The target is a bacterial thioredoxin-like fold domain-containing protein.

Target sequence: MKIEVLGSGCPRCHTLEKNARQAVQLLGLNAEVEHVTNLQHSIKRMQEVRAMSTPALVVDGKLVLQGKVPSATELVQLLASEVATQQG

Starting antibody Fv, with heavy (HC) and light (LC) chains each numbered sequentially: VH: QVQLQQSGPRLVRPSQTLSLTCAISGDSVSNGENIWSWIRQSPSRGLEWLGRTLVGENIKNDYAVSVKSRITVNPDTSRNQFTLQLNSVTPEDTALYYCARSDLLKGGNAFDYWGQGTLVTVSS VL: QSALTQPASVSGSPGQSITISCTGTSSDIGYYGSVSWYQQHPDKAPKVLLYDLSERPSGVSSRFSGSKSGNTASLTISGLQAEDQADYHCSSLASNNEIVFGGGTKLTVL

Folding the sequences together gives this model.
Amino acid sequence: MKIEVLGSGCPRCHTLEKNARQAVQLLGLNAEVEHVTNLQHSIKRMQEVRAMSTPALVVDGKLVLQGKVPSATELVQLLASEVATQQG
Amino acid sequence: QVQLQQSGPRLVRPSQTLSLTCAISGDSVSNGENIWSWIRQSPSRGLEWLGRTLVGENIKNDYAVSVKSRITVNPDTSRNQFTLQLNSVTPEDTALYYCARSDLLKGGNAFDYWGQGTLVTVSS
Amino acid sequence: QSALTQPASVSGSPGQSITISCTGTSSDIGYYGSVSWYQQHPDKAPKVLLYDLSERPSGVSSRFSGSKSGNTASLTISGLQAEDQADYHCSSLASNNEIVFGGGTKLTVL
């Protein structure tokens, strides 16, 4: 599982990355979390997934949220749902 | 300094196509950080976002549901401009039309530069 | 139809603080919280005052501030001045990535 955090590198983007890493750990997921810090690459990725707001969270190429910074607990529920969708 | 200059006819007959052009200076329509939108304003409906184009490796367009069946927004990188086409107009399409820029990294809905506006009247 | 509800008018005296509300739904303001505010003087294009709820573009006075509670965003103008007399619009990024606007608020400075 590959998880990407997209944006301008602002404080909200770093908080989303931290919460996503914590959610991955709490779920015991075998997932790589990458915060995309290169602005040109972040713009390209946002265009590809049709994200219109920052920060954005992309799971295996799918935009799962944008413009929000959920808590680690909220992300646990979101990521668990994404794992179930991929298996179903 | 970024400037948006609008052009196009001010009078259009019902059932015809409304066509407007927004010429860009100080920036590029193909700048992948920026989003180029058409917005209209009328006394009865206020400000109304119509659609946008984002030019990156591919062109991606989005349109408001209310006009999606009738609207096309086209970027033109060679002339550094983008156009609005709104088909099958009625008097309810009479409005002041603006083109505007927003920044993908600043939320995509913060329009920091606007054209001068074009009042389009739809009447027979 | 206007997706966001604003009061039709508000008024205040020079030096006062006023607040303009913008109420939406869980599908717009309540979904992303990505709210922008615009000032529009007569016969002029709108000018962005705030974006992403509370961020001020360069050149915008710190007298303008923004906040949100639930589905309601608020613009606060402190130290009201005569030149603040204008129409004010809110906008939101909706869950379907459309942009929705409020109906506008006329601010009168008495």
């Amino acid at each position: 599982m590959k998880i990407e955090v997209l944006g301008s590198g602002c404080p909200r983007c770093h908080t989303l990355e931290k919460n996503a890493r914590q959610a991955v750990q709490l779920l015991g997921l075998n997932a790589e979390v990458e915060h995309v810090t290169n602005l040109q690459h972040s713009i390209k990725r946002m265009q590809e997934v049709r994200a219109m707001s920052t920060p954005a969270l992309v799971v295996d190429g799918k935009l799962v949220l944008q413009g929000k910074v959920p808590s680690a607990t909220e992300l646990v529920q979101l990521l668990a749902s994404e794992v179930a969708t991929q298996q179903g | 300094q970024v400037q948006l200059q609008q052009s196009g006819p001010r009078l259009v007959r019902p059932s015809q196509t409304l066509s407007l052009t927004c010429a860009i200076s100080g920036d590029s329509v193909s700048n992948g950080e920026n989003i180029w939108s058409w917005i209209r304003q009328s006394p009865s409906r206020g400000l109304e976002w119509l659609g946008r184009t984002l030019v990156g490796e591919n062109i991606k367009n989005d349109y408001a549901v209310s006009v999606k069946s009738r609207i096309t927004v086209n970027p033109d990188t060679s002339r550094n401009q983008f156009t609005l086409q709104l088909n099958s107009v009625t008097p309810e399409d009479t409005a002041l039309y603006y083109c505007a820029r927003s920044d993908l990294l600043k939320g995509g809905n913060a329009f920091d530069y606007w054209g001068q506006g074009t009042l389009v009247t739809v009447s027979s | 139809q206007s997706a966001l509800t604003q009061p039709a008018s508000v008024s205040g005296s020079p030096g006062q603080s006023i607040t303009i509300s913008c109420t939406g739904t869980s599908s717009d303001i309540g979904y992303y919280g990505s709210v922008s505010w615009y000032q529009q003087h007569p016969d002029k294009a709108p000018k962005v005052l705030l974006y992403d709820l509370s961020e001020r573009p360069s050149g915008v006075s710190s007298r303008f501030s923004g906040s949100k509670s639930g589905n309601t965003a608020s613009l606060t103008i402190s130290g009201l001045q005569a030149e603040d007399q204008a129409d004010y619009h809110c906008s939101s990024l909706a869950s379907n990535n459309e942009i929705v606007f409020g109906g506008g608020t006329k601010l009168t400075v008495l």

All structures and effects on binding are computed predictions, not measurements.

The first mutant, HC K60→R, alters a CDR-H2 lysine that lies against target R50 despite their shared positive charge. Predicted affinity is essentially unchanged, so the starting design remains the template, the best design so far. Arginine reaches target M52 and hydrogen-bonds to the R50 backbone, but the persisting repulsion and a lost salt bridge from HC D62 to R50 may offset this.

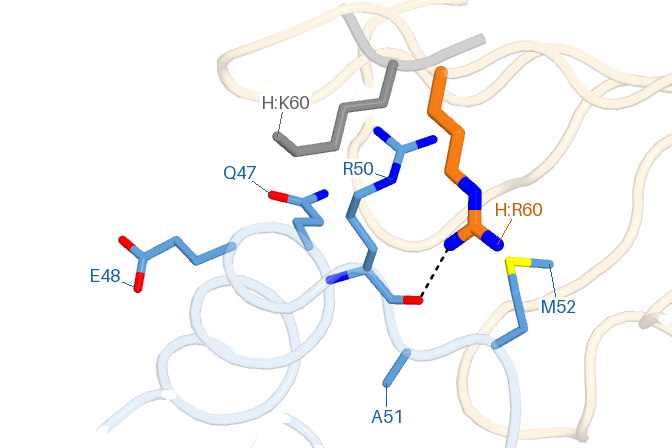
HC K60→R near target R50 and M52, with the old side chain gray, the new one orange and target residues blue. Each close-up shows one of several predicted models, with close polar atoms joined by dashes; the text goes by what most predictions agree on, which may be fewer bonds.

HC I35→L rearranges a CDR-H1 side chain that rests on target M52. The mutant is level with the template by the score and is not kept. Leucine makes the same contact, suggesting that either aliphatic shape of this size suits the methionine.

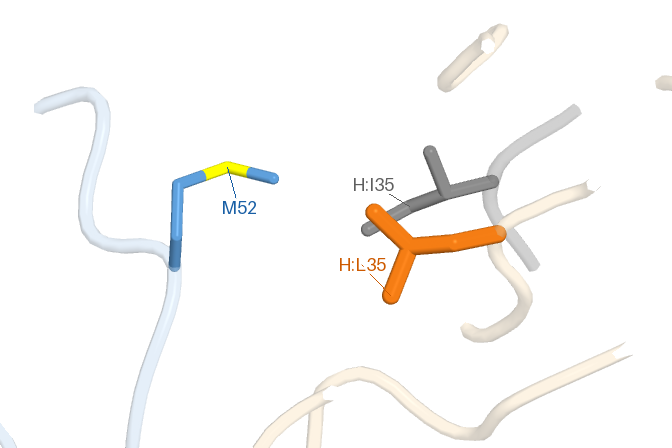
HC I35→L beside target M52.

In CDR-H3, HC L104→D replaces a leucine lying against target I43, M46 and M52. Predicted affinity falls sharply. The mutant cannot be placed reliably on the target, probably because a carboxylate is costly to bury among nonpolar side chains.

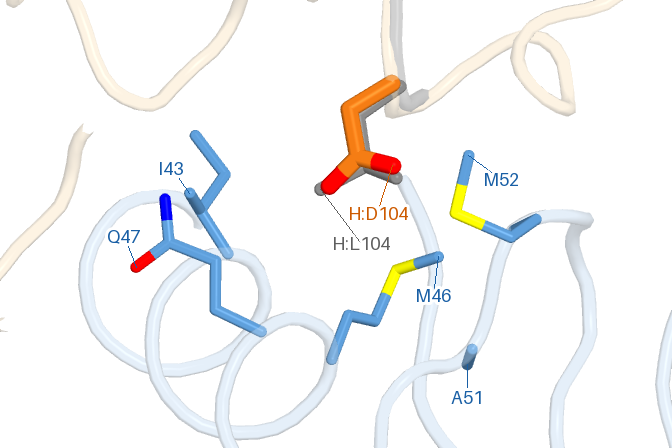
HC L104→D laid onto the template's pose, near target I43, M46 and M52.

HC K60→Y puts an aromatic ring in place of the lysine next to target R50. Predicted affinity rises, and this mutant becomes the template. Tyrosine lies against target Q47 and R50, while HC L105 gains contact with target M46; backbone hydrogen bonds to target T54 and K68 are lost. Since arginine gave no benefit, the likely advantage is packing against R50 without repelling it.

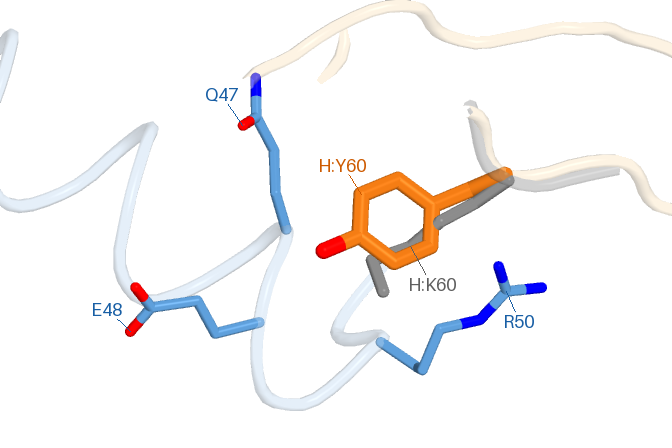
HC K60→Y with target Q47, E48 and R50.

HC G56→V adds a branched side chain to a CDR-H2 glycine that only grazes target Q47. The result is a large predicted loss. No dependable pose emerges, so contacts offer no explanation, though the loop may need glycine's small size or backbone freedom.

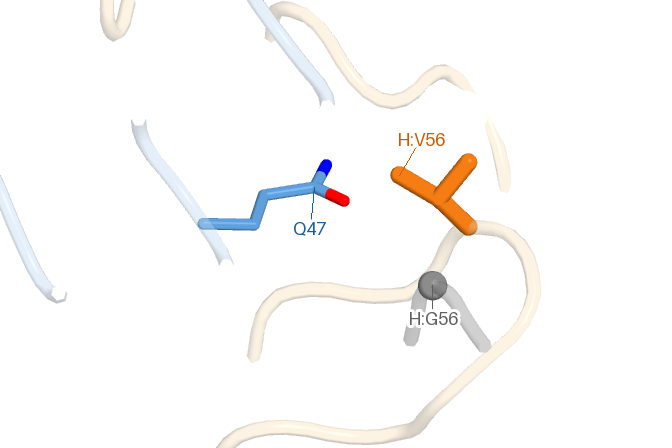
HC G56→V near target Q47.

LC L93→S shortens a CDR-L3 residue in contact with target M52. This mutant is expected to be a weaker binder. Serine makes no consistent target contact, and LC N97 also loses its packing against M52. Thinner nonpolar cover around the methionine appears to outweigh a restored backbone hydrogen bond from HC L105 to target T54.

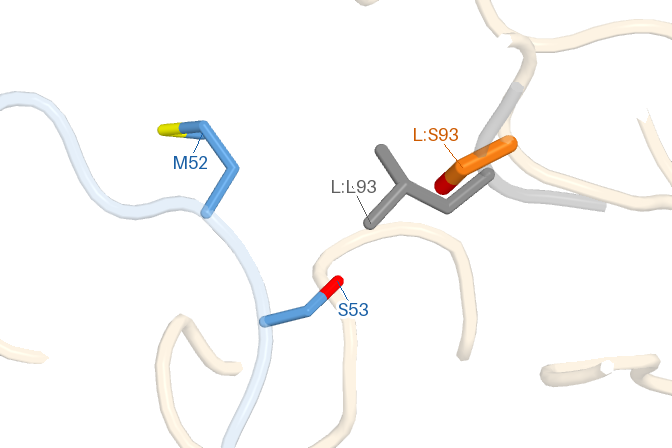
LC L93→S with target M52 and S53.

In CDR-L1, LC Y31→E exchanges a tyrosine resting on target K68 for an acid. Predicted affinity holds steady, and the template is retained. The pose shifts, and HC L104 gains contacts with target S53 and T54, while HC E57 loses its salt bridge to target K44. The new glutamate sits against target E74, where repulsion may cancel any benefit.

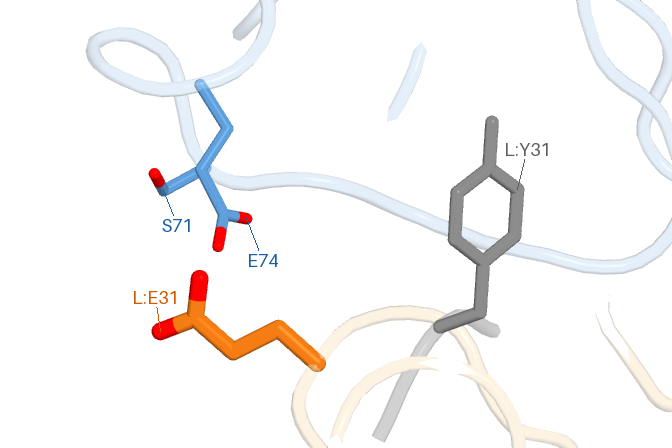
LC Y31→E near target S71 and E74, with the old binder laid onto the new pose.

HC G32→R replaces a CDR-H1 glycine whose backbone hydrogen-bonds to target Q47. The mutant is inferior by the score. Arginine merely brushes target I43 and Q47, and both that hydrogen bond and the salt bridge from HC E57 to target K44 disappear. The added bulk probably hinders the loop's close approach.

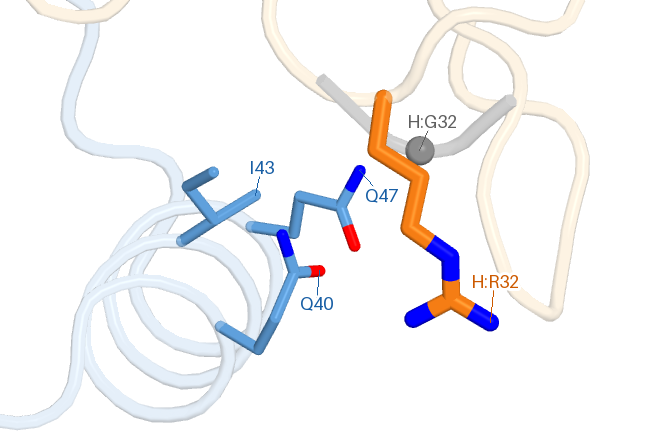
HC G32→R with target Q40, I43 and Q47.

HC L105→I changes the branching of a CDR-H3 leucine that meets target L39, I43 and M46. No appreciable change is predicted, and leucine stays. Isoleucine keeps those partners and adds packing and a backbone hydrogen bond at target T54. The preserved hydrophobic contact seems to matter more than these additions.

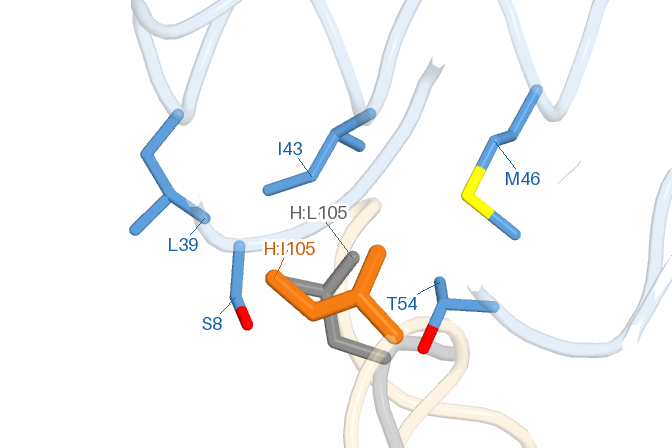
HC L105→I among target L39, I43, M46 and T54.

LC Y31→Q substitutes a neutral amide for the tyrosine on target K68. There is a predicted gain, and the mutation joins HC K60→Y in the template. In a shifted pose, glutamine contacts target K68, P70 and E74, and its backbone hydrogen-bonds to that of target V69. Many changes elsewhere match those seen with glutamate, so the difference plausibly lies in approaching E74 without a negative charge.

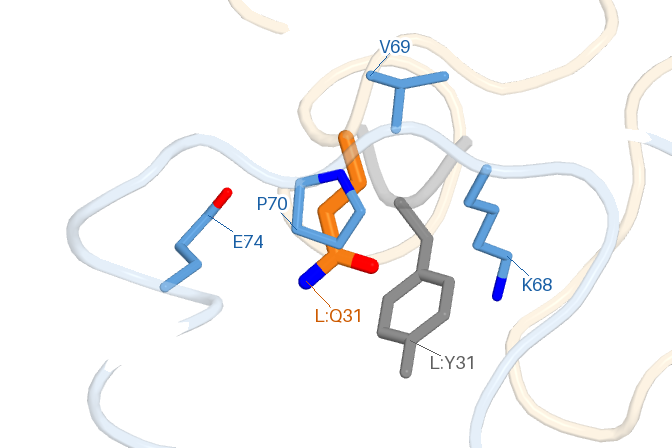
LC Y31→Q with target K68, V69, P70 and E74, the old binder laid onto the new pose.

HC I35→V trims a carbon from the isoleucine on target M52. Predicted affinity falls. Valine scarcely reaches the methionine, and LC Q31 and LC Y32 lose backbone hydrogen bonds to target V69 and R12, respectively. Given that leucine was tolerated, valine is probably too short.

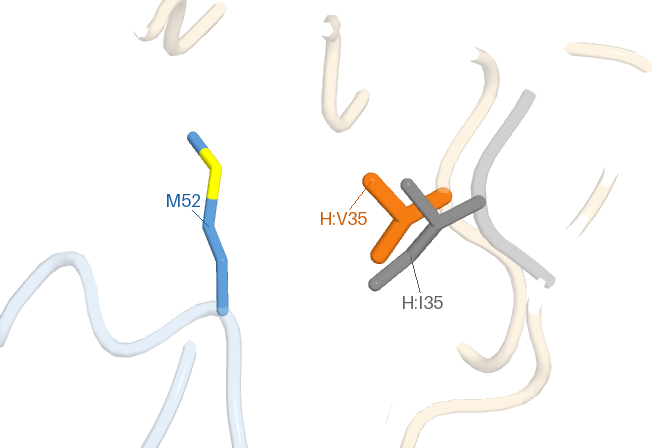
HC I35→V next to target M52.

HC I35→Y instead enlarges the same contact with target M52. This mutant is expected to be a much weaker binder. Tyrosine still touches the methionine, but the pose moves and HC L104 loses its packing against target M52 and S53, although salt bridges to target K44 and R50 return. The ring likely crowds a site sized for isoleucine or leucine.

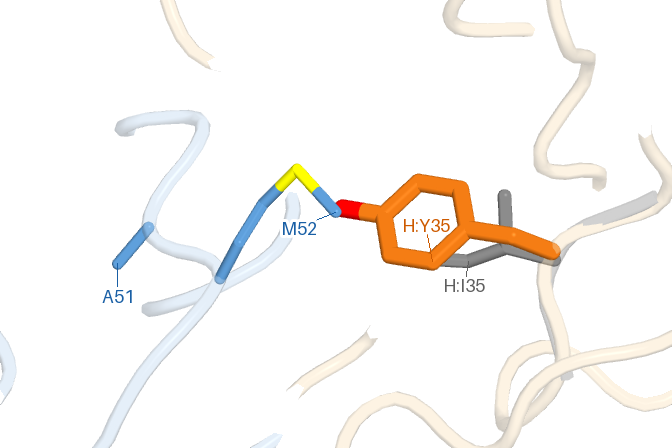
HC I35→Y near target A51 and M52, with the old binder laid onto the new pose.

HC L104→Q replaces a leucine that now contacts target M46, M52, S53 and T54, with a backbone hydrogen bond to the last. A large predicted loss follows. Glutamine retains M46 and M52 and bonds to the backbone of target A51, but hydrogen bonds from HC G107 to T54 and HC N109 to S53 are lost. Together with the aspartate result, this suggests that even uncharged polar groups fit poorly here.

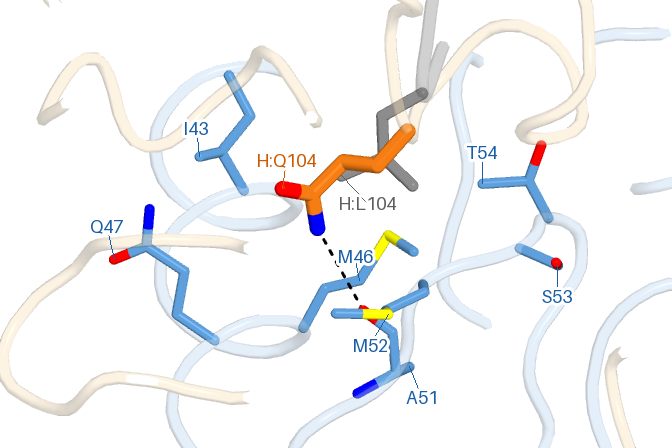
HC L104→Q among target M46, A51, M52, S53 and T54.

LC G33→K introduces a positive charge at a CDR-L1 glycine in marginal contact with target R12, G67 and K68. The mutant is far inferior by the score. Its placement is uncertain, but repulsion from the two basic target residues is a plausible cause.

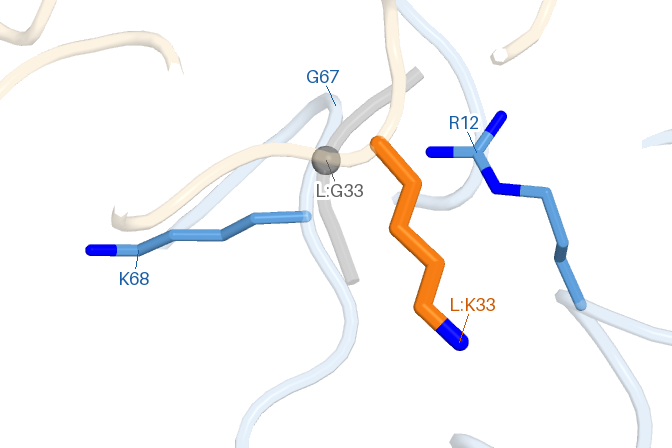
LC G33→K near target R12, G67 and K68.

LC G33→D places the opposite charge beside the same target residues. Predicted affinity rises sharply, and the mutation is carried into the template. Aspartate forms a salt bridge with target R12 and a backbone-to-backbone hydrogen bond with target G67. The pose shifts, restoring the salt bridges from HC E57 and HC D62 to target K44 and R50, while HC L104 gives up its hydrogen bond to target T54. The contrast with lysine points to charge complementarity.

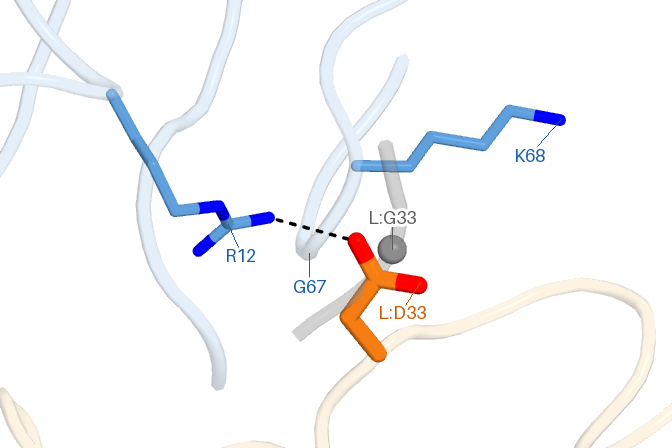
LC G33→D near target R12, G67 and K68.

HC G108→D adds an acid at a CDR-H3 glycine that lightly touches target M52. The outcome is a predicted loss. Aspartate packs against the methionine and their backbones hydrogen-bond, so the contacts do not explain the decline. Removing water from a charge in nonpolar surroundings may be the cost.

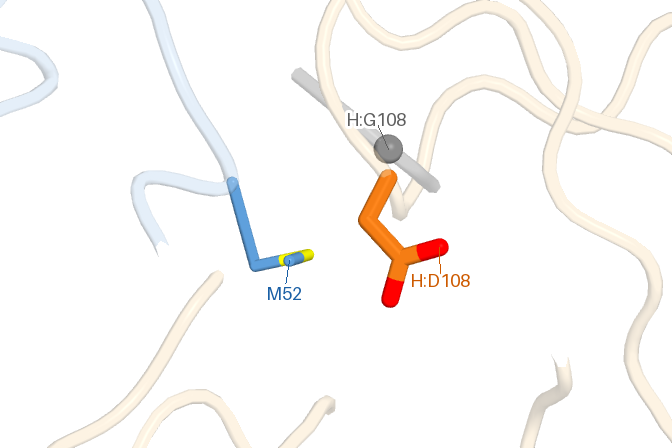
HC G108→D beside target M52.

HC L105→S puts a small polar residue where leucine now meets target S8, L39 and I43. Predicted affinity falls steeply. No trustworthy pose is obtained, but the tolerance of isoleucine suggests that this position needs hydrophobic bulk.

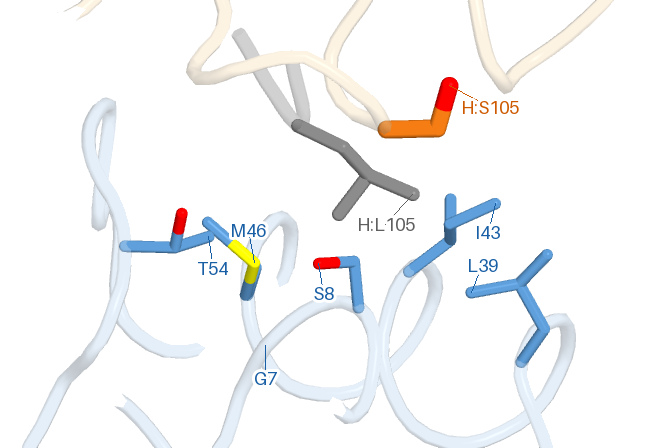
HC L105→S laid onto the template's pose, near target S8, L39 and I43.

HC L54→I alters a CDR-H2 leucine lying against target Q47. The mutant is about equal by the score, leaving the template in place. Isoleucine keeps that contact and also reaches target M52, apparently adding little around an already well-covered residue.

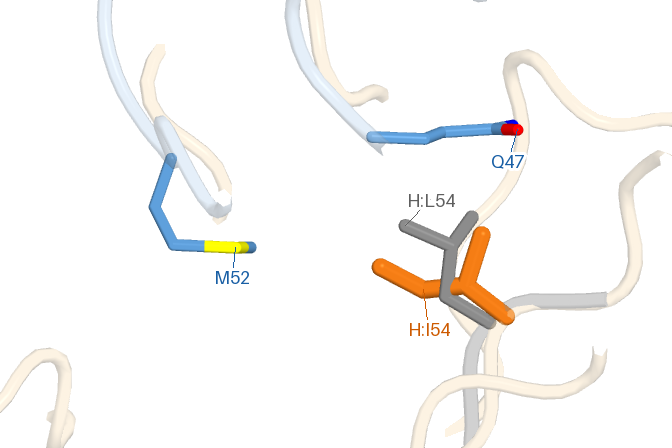
HC L54→I with target Q47 and M52.

The best design overall is HC K60→Y/LC Y31→Q/LC G33→D. Its interface is modelled with confidence, and it is expected to be a much stronger binder than the starting Fv.

Final sequence: VH: QVQLQQSGPRLVRPSQTLSLTCAISGDSVSNGENIWSWIRQSPSRGLEWLGRTLVGENIYNDYAVSVKSRITVNPDTSRNQFTLQLNSVTPEDTALYYCARSDLLKGGNAFDYWGQGTLVTVSS VL: QSALTQPASVSGSPGQSITISCTGTSSDIGQYDSVSWYQQHPDKAPKVLLYDLSERPSGVSSRFSGSKSGNTASLTISGLQAEDQADYHCSSLASNNEIVFGGGTKLTVL

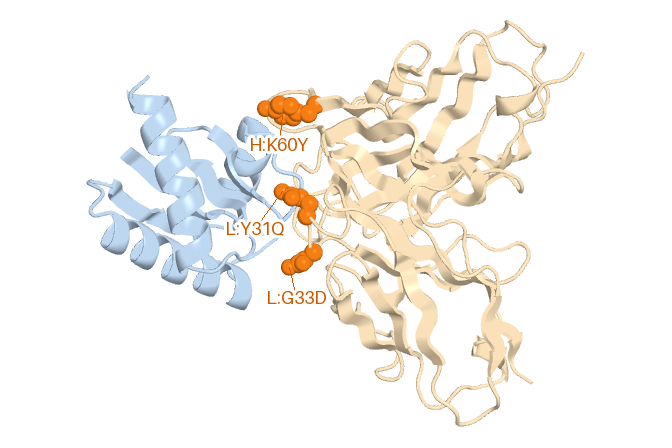
The final complex, with the target pale blue, the binder pale orange and the side chains of HC K60→Y/LC Y31→Q/LC G33→D as orange spheres.

The predictions favor a binder that covers target M52 and the helical residues L39, I43 and M46 with medium-sized aliphatic side chains. That means leucine at HC 104 and leucine or isoleucine at HC 105 and HC 35, with leucine also preferred to serine at LC 93. Polar replacements at HC 104 or HC 105 are best avoided, as are valine and tyrosine at HC 35.

Around this nonpolar center, the predictions favor matching the local charge: aspartate rather than lysine at LC 33 for target R12, an uncharged tyrosine at HC 60 against target R50, and a neutral glutamine rather than glutamate at LC 31. HC E57 and HC D62 supply further modelled salt bridges to target K44 and R50, though neither is tested by mutation. Glycine is preferred at HC 32, HC 56 and HC 108, where each side chain tried lowers predicted affinity.